Side-chain chemistry at an antibody interface with a bacterial isomerase

A largely helical surface that mixes acidic, polar and aliphatic side chains poses a chemical problem: a binder must cover the nonpolar patches while replacing the water it strips from their polar neighbours. An antibody Fv faced this problem on 5-carboxymethyl-2-hydroxymuconate isomerase from Vibrionaceae. All structures and outcomes here were computed, and none was measured in an assay.

Target sequence: MPNLVMEYSDALEGRLNIHSVLQDMHQIMIDSELFECNSIRSRTLRTHLWLIGESEDQHNFIHVSIELLEGRNNEQKKALSESIFQLLVDQASWVGSLSVNVREMDKECFHKQCNL

Starting design: VH: QVQLQQSDAELVKPGASVKISCKASGYDFEFMRIHWVKQKPEQGLEWIGYIFLAFDTFKYNEKFKGKATLTADKSSSTAYMQLNSLTSEDSAVYFCKMRSNMYWGQGTTLTVSS VL: DIVMTQSQKFMSTSLGNRVSVTCKASQNVDNRLAWFQQKPGQSPKTLIYSSAPGISGVPDRFTGSGSGTDFTLTINNVQSEDLAEYFCQQRQSSRQTFGGGTKLEIK

Predicted complex (target, then binder):
Amino acid sequence: MPNLVMEYSDALEGRLNIHSVLQDMHQIMIDSELFECNSIRSRTLRTHLWLIGESEDQHNFIHVSIELLEGRNNEQKKALSESIFQLLVDQASWVGSLSVNVREMDKECFHKQCNL
Amino acid sequence: QVQLQQSDAELVKPGASVKISCKASGYDFEFMRIHWVKQKPEQGLEWIGYIFLAFDTFKYNEKFKGKATLTADKSSSTAYMQLNSLTSEDSAVYFCKMRSNMYWGQGTTLTVSS
Amino acid sequence: DIVMTQSQKFMSTSLGNRVSVTCKASQNVDNRLAWFQQKPGQSPKTLIYSSAPGISGVPDRFTGSGSGTDFTLTINNVQSEDLAEYFCQQRQSSRQTFGGGTKLEIK
């Protein structure tokens, strides 16, 4: 079950359509065909206080974390991270810090209930 | 900077097939969706579908399933659209474009004439 | 399919004026609406993506507004180079659809 979390500095609100970017990232997760569509979860985390690099300069950021169950190979995980990153560059290249990470979850430690 | 170069105009007979190409000059080709759009004179734009080469996945407008087949070649950074069983209704300008942004090909004019 | 309607096919204006191009969706598309400009003989160009600012190289005089079903592209201080056809597109549905277009003429 993949989870996509978009963390962002809240100063981006009003300058970037956060919801639309999340929806575009969610569609990439669907288009990858690596997951059952009903298993994909995507959300944002708004960040009020943040620091990037030198404390005198405050830049904005977007950091996307993708958690997925074990079983995907490195090429598949790389394709996900690169595709999400290219979307961020396409829509938010002016943001000072853009990053994407893909992490595996331990299957034996993961539980869910789905009533969709 | 990404640029999309499409193949030249085509004049074909009804019932034939045609394959339109869209060559990307850029290093992001496989990690972006490449869309195809149809434009008839004096009419709006119709979305045909897209290919997502990184995952070898596709999405088609239902109206174009069976009419259009989308493929791509990673080594040449070229996307293709094949149109089958051509009729006069297929006469149009066809554009490729990258995903949601400002990169459009120059268009390929298809004329289907007996 | 979500039908996108641009009720005015033609509009005329004078240099320096403000014009509004409207687009109506047959169902809620939130703010996932894009606007394109197509000059005669050219490929379309994106003006507004998902109702948000951020398209580099688009003059500030182009603004988008609306959400849900009713959307407007506003062109302030119309210039001669704005002679074009303008299309809306919804991206809420995976089956993306376009409006029929509005041709802007400059007297």

Numbering is sequential along each chain. Binder residues are marked heavy or light, and unmarked residues belong to the target. Each round edited the best design so far, called the parent.

1. The opening round combined heavy D28N, heavy R33Y and light S94L. Heavy D28 had grazed Q86, heavy R33 had formed a salt bridge with D31, and light S94 had no steady partner. The predicted call was greatly reduced binding. The variant could not be placed reliably, so no contacts explained the loss.

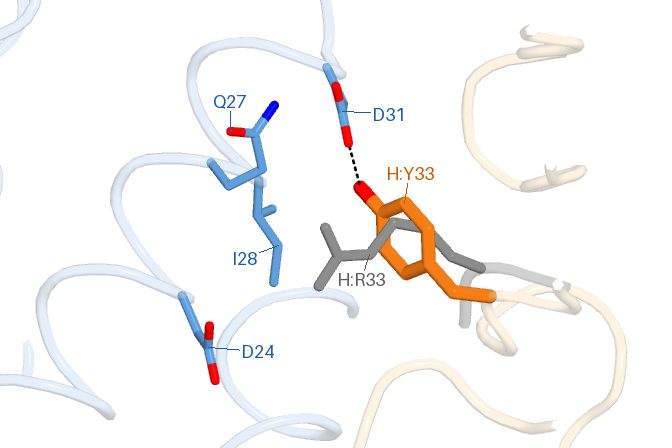
Heavy R33Y near D24, Q27, I28 and D31, with the old side chain gray, the new one orange and target residues blue. Here and below, any dashes link polar atoms that lie close in one sampled model; the description keeps to bonds found in a majority of the models.

2. Heavy F55D, heavy T57V and heavy K59L came next. The phenylalanine had rested on S32, A79, L80 and S83, the threonine had hydrogen-bonded to the D31 backbone, and the lysine had brushed Q27. The edits appeared to compromise modelled binding severely. No dependable complex emerged, perhaps because a carboxylate faced a partly nonpolar patch or because valine lacked threonine's hydroxyl.

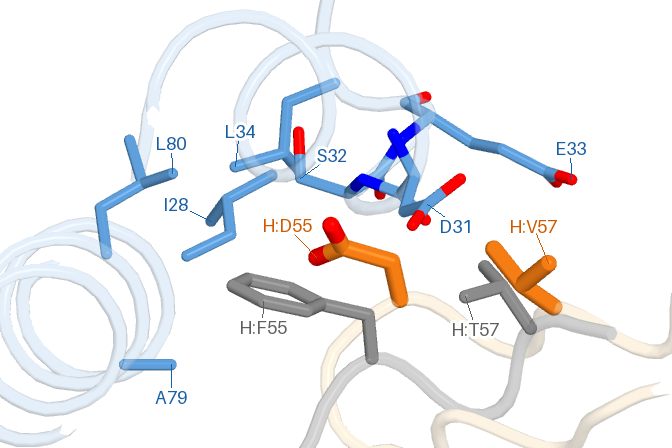
Heavy F55D and heavy T57V, overlaid on the parent's pose, near D31, S32, A79 and L80.

3. Heavy M32E, light Y49F and light P53I changed residues that had respectively touched Q86, touched Q91 and skimmed G14 and R15. Engagement was expected to be badly impaired. The binding geometry was uncertain, leaving the cause unresolved.

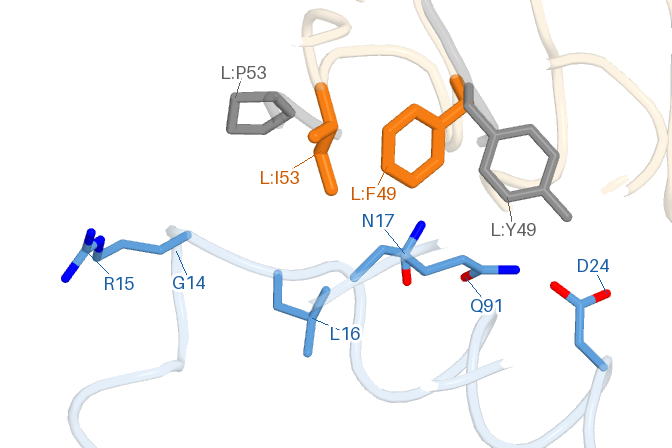
Light P53I and light Y49F, overlaid on the parent's pose, near G14, R15 and Q91.

4. Heavy F31W enlarged a ring lying against A79, E82 and S83, while light S50I replaced a serine hydrogen-bonded to S20 and, through its backbone, N17. This binder was predicted to bind far less tightly. It found no convincing orientation, possibly because of the added bulk or the lost hydroxyl.

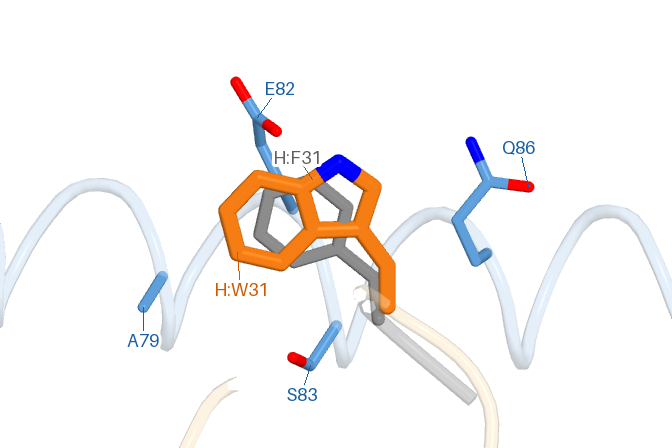
Heavy F31W beside A79, E82, S83 and Q86.

5. Heavy F31Y altered the same ring, and light R95P replaced a residue without steady target contact. In prediction, the variant looked like a better binder, and it became the parent. The tyrosine kept A79 and E82 but left S83, heavy M32 gained packing against D90, and the proline made no steady contact. These small shifts did not reveal which edit mattered.

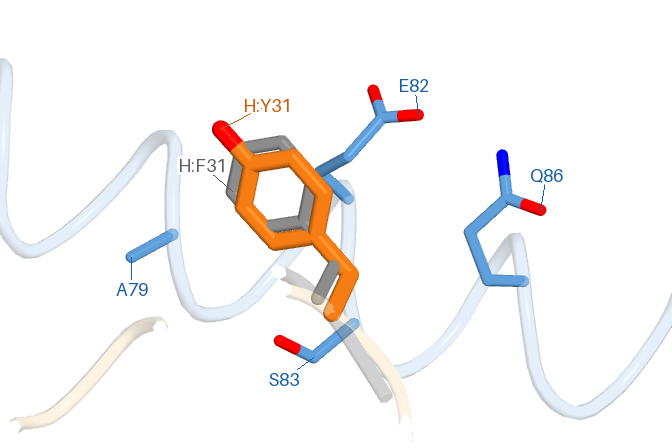
Heavy F31Y beside A79, E82, S83 and Q86.

6. Heavy Y31V, light R32H and light A52Q followed. The tyrosine had covered A79 and E82, the arginine had engaged S20 and Q23 and paired with D24, and the alanine had grazed N17. The prediction was much weaker binding. No reliable structure resulted, although losing a ring and a salt bridge was plausibly costly.

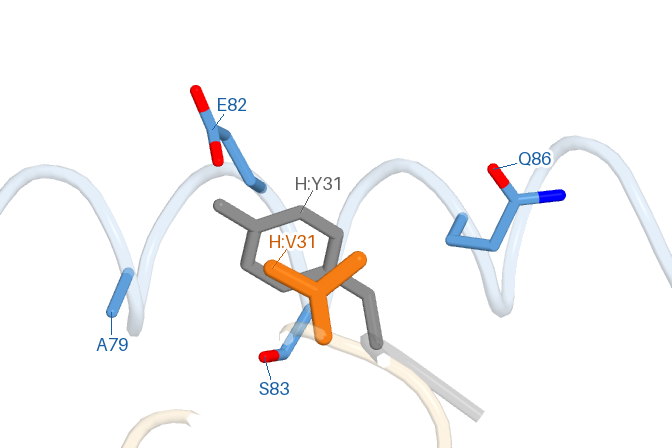
Heavy Y31V beside A79, E82, S83 and Q86.

7. Heavy F55Y alone added a hydroxyl to the ring seated on S32, A79 and L80. It appeared to compromise computed binding severely. The variant had no trustworthy placement, but the isolated edit suggested that this patch lacked room or a hydrogen-bond partner for the hydroxyl.

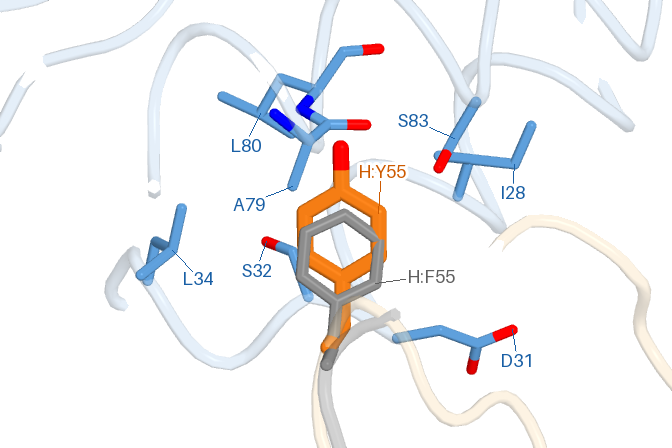
Heavy F55Y, overlaid on the parent's pose, near S32, L34, A79 and L80.

8. Heavy Y31F, heavy R33S and heavy F55L changed the ring on A79 and E82, the salt bridge to D31, and the ring on S32, A79 and L80. Engagement was predicted to be greatly impaired. Without a credible complex, inadequate reach by serine or leucine remained only a conjecture.

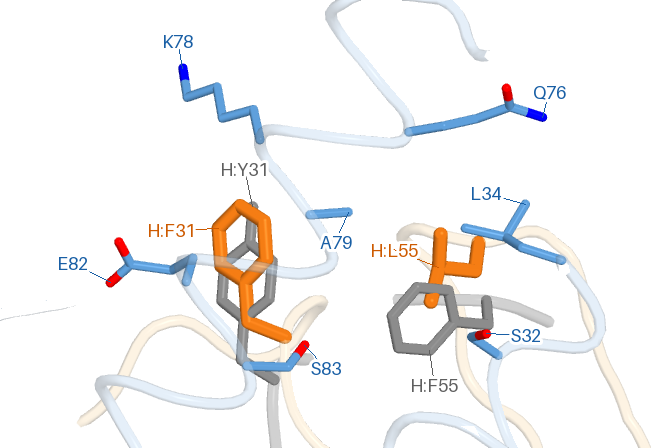
Heavy F55L and heavy Y31F near S32, L34, A79 and E82.

9. Heavy Y31N, heavy R99Y and light R91Y replaced the ring on A79 and E82 and the arginines paired with D24, of which light R91 also bonded to S20. This binder was expected to bind less tightly. The asparagine touched E82 and S83, heavy Y99 only brushed D24, and light Y91 had no steady partner. Lost charge pairing at D24 was a likely contributor.

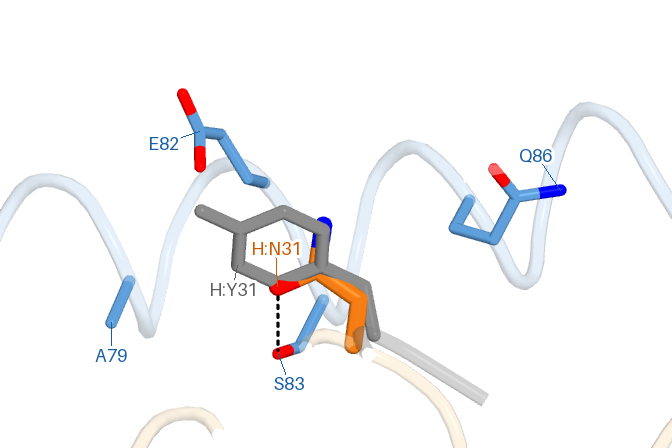
Heavy Y31N beside A79, E82, S83 and Q86.

10. Heavy Y50E, heavy F52Y and light A52D altered a hydrogen-bond partner of D31, a ring against I28, D31 and S83, and an alanine grazing N17. The modelled variant looked like a far worse binder than the parent. Its position was unresolved, though repulsion between heavy E50 and D31 offered one explanation.

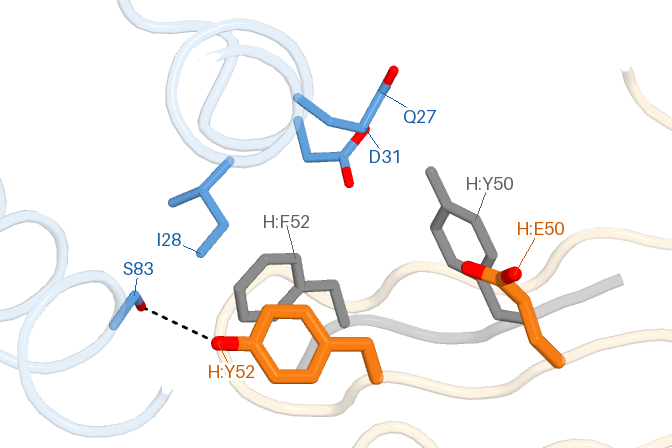
Heavy F52Y and heavy Y50E near Q27, I28, D31 and S83.

11. Heavy R33Y, heavy S100P and light A52W replaced residues that had respectively paired with D31, hydrogen-bonded to D90 and grazed N17. The predicted call was enhanced binding, and all three were carried forward. The tyrosine lay against I28 and hydrogen-bonded to D31, the proline met L87 and D90, and the tryptophan spread across G14 to N17, its backbone bonding to N17. Broader packing probably outweighed the lost polar contacts. Heavy R33Y had also appeared in round 1, showing that a losing combination need not condemn each member.

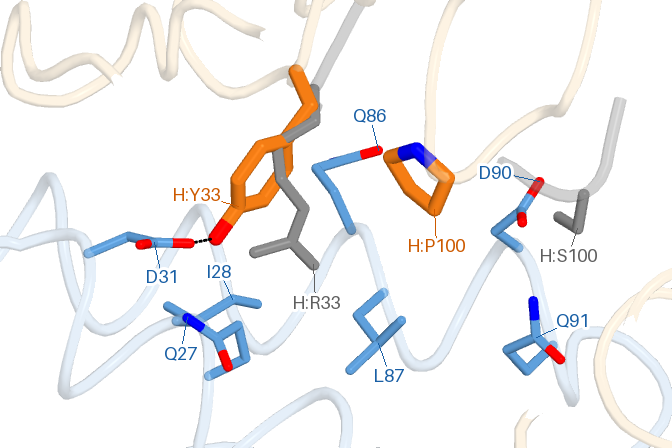
Heavy R33Y and heavy S100P near I28, D31, L87 and D90.

12. Heavy R99F replaced an arginine that by now only skimmed D24, I28 and L87. It appeared to boost predicted binding and was retained. The ring settled against D24 and L87, and heavy Y27 gained a hydrogen bond to D90. Packing presumably served better than a poorly paired charge. The tyrosine tried here in round 9, by contrast, had displaced a working salt bridge and come with other edits.

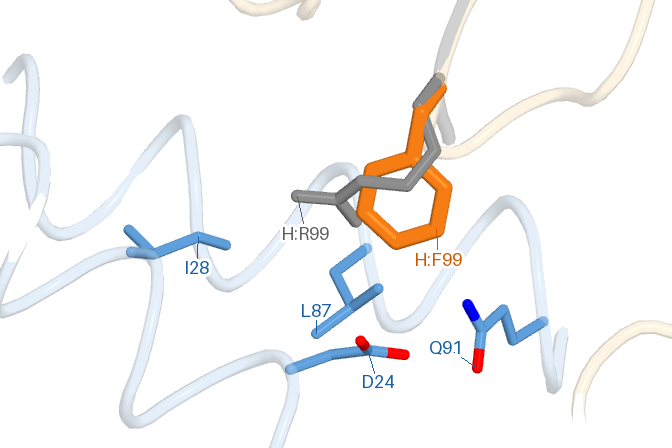
Heavy R99F among D24, I28, L87 and Q91.

13. Heavy Y31F and heavy F99T changed the ring on E82 and the ring on D24 and L87. Engagement was expected to be impaired. Heavy F31 touched E82, S83 and Q86, but the threonine made no steady contact, and heavy N101 lost its backbone bond to D90. Threonine was probably too short, although neither edit was isolated.

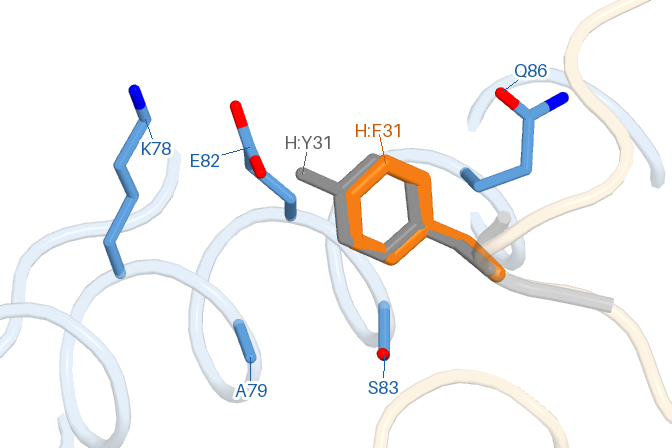
Heavy Y31F near A79, E82, S83 and Q86.

14. Light D30N and light Y49R replaced a hydrogen-bond partner of Q23 and a ring then in marginal contact with D24 and Q91. This binder was predicted to bind about as tightly as the parent, which was kept. The asparagine only brushed Q23 while the arginine leaned on Q91, so loss and gain may have cancelled.

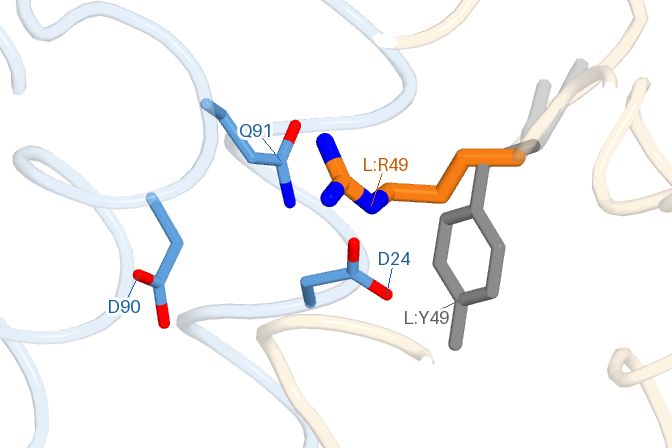
Light Y49R near D24, D90 and Q91.

15. Heavy Y33N, heavy F99L and light W52F shrank the side chains covering I28 and D31, D24 and L87, and G14 to N17. In prediction, the variant looked like a worse binder than the parent. The asparagine still bonded to D31 and the phenylalanine's backbone to N17, but packing disappeared at each edited position. Hydrogen bonds alone seemed a poor substitute for covered surface.

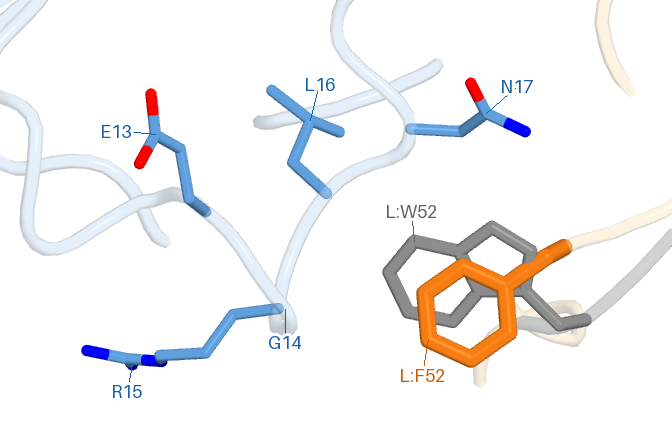
Light W52F beside G14, R15, L16 and N17.

16. Light S51A removed a hydroxyl with no steady target partner. The predicted call was essentially unchanged binding, and the parent stayed. Alanine made no steady contact either, consistent with a position contributing little.

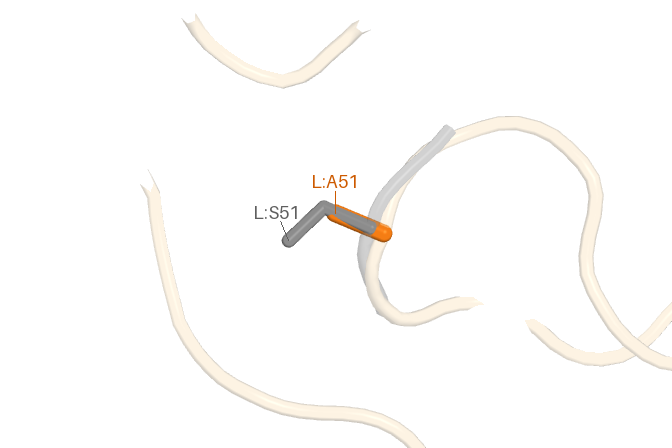
Light S51A, with no target residue close enough to draw.

17. Heavy M32V, light N31E and light R32Q came together. The methionine had grazed Q86 and D90, the asparagine had bonded to N17, and the arginine had touched Q23 and paired with D24. The edits appeared to boost computed binding and were adopted. The valine made no steady contact, the glutamate added packing to the N17 bond, and the glutamine hydrogen-bonded to S20 and D24. A neutral amide may have sufficed because light R91 still supplied a countercharge to D24.

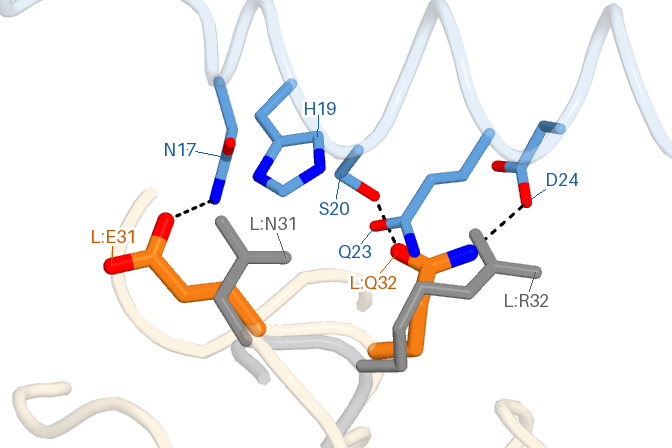
Light R32Q and light N31E near N17, S20, Q23 and D24.

18. Heavy F52L, heavy K59S and heavy N101D changed the ring on I28, D31 and S83, a lysine brushing Q27, and an asparagine whose backbone bonded to D90. This binder was expected to bind less tightly. The leucine merely grazed D31, the serine had no steady partner, and the aspartate lost the D90 bond. Reduced packing and repulsion from D90 were both plausible causes.

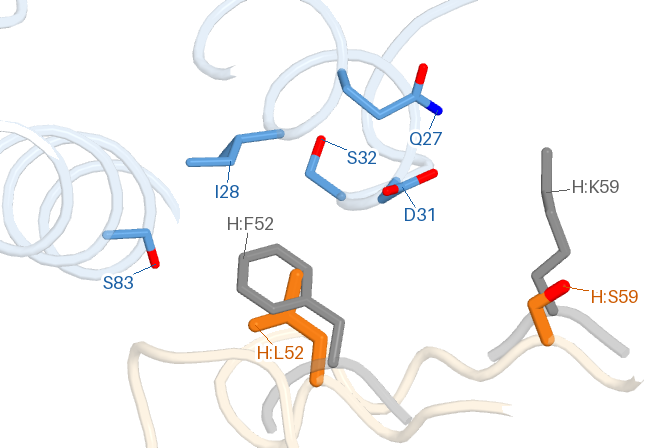
Heavy F52L and heavy K59S near Q27, I28, D31 and S83.

The best design was that of round 17, predicted to bind far better than the start. It carried heavy F31Y, M32V, R33Y, R99F and S100P, together with light N31E, R32Q, A52W and R95P.

Final design: VH: QVQLQQSDAELVKPGASVKISCKASGYDFEYVYIHWVKQKPEQGLEWIGYIFLAFDTFKYNEKFKGKATLTADKSSSTAYMQLNSLTSEDSAVYFCKMFPNMYWGQGTTLTVSS VL: DIVMTQSQKFMSTSLGNRVSVTCKASQNVDEQLAWFQQKPGQSPKTLIYSSWPGISGVPDRFTGSGSGTDFTLTINNVQSEDLAEYFCQQRQSSPQTFGGGTKLEIK

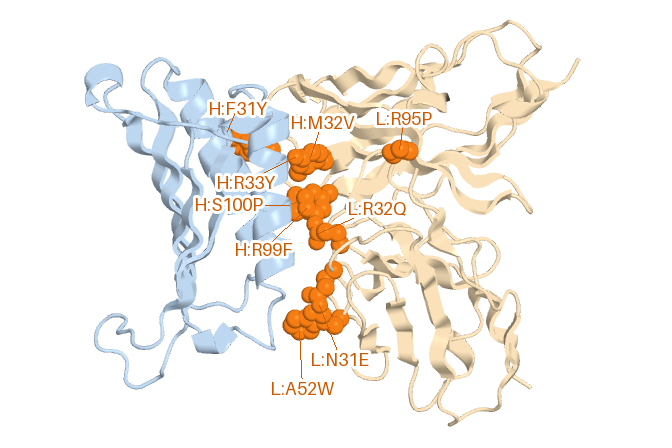
The final complex, with the target pale blue, the binder pale orange and side chains that differ from the start as orange spheres.

Overall, the predictions favored broad ring packing interspersed with polar contacts. The clearest preferences were for phenylalanine over tyrosine at heavy 55, against L34, A79 and L80, and for phenylalanine over a loosely engaged arginine at heavy 99, against D24 and L87. Combined edits pointed less firmly to heavy F52 and heavy Y33 over I28, heavy Y31 on A79 and E82, heavy P100 on L87, and a large ring at light 52 along the G14 to N17 loop.

At the target's carboxylates, the favored partners were mostly neutral hydrogen-bond donors: heavy Y33 and heavy Y50 for D31, heavy Y27 and the heavy N101 backbone for D90, and light Q32 alongside the positive light R91 for D24. The predictions disfavored combinations that shrank the contacting rings, placed acidic side chains beside D31 or D90, or left D24 without a countercharge.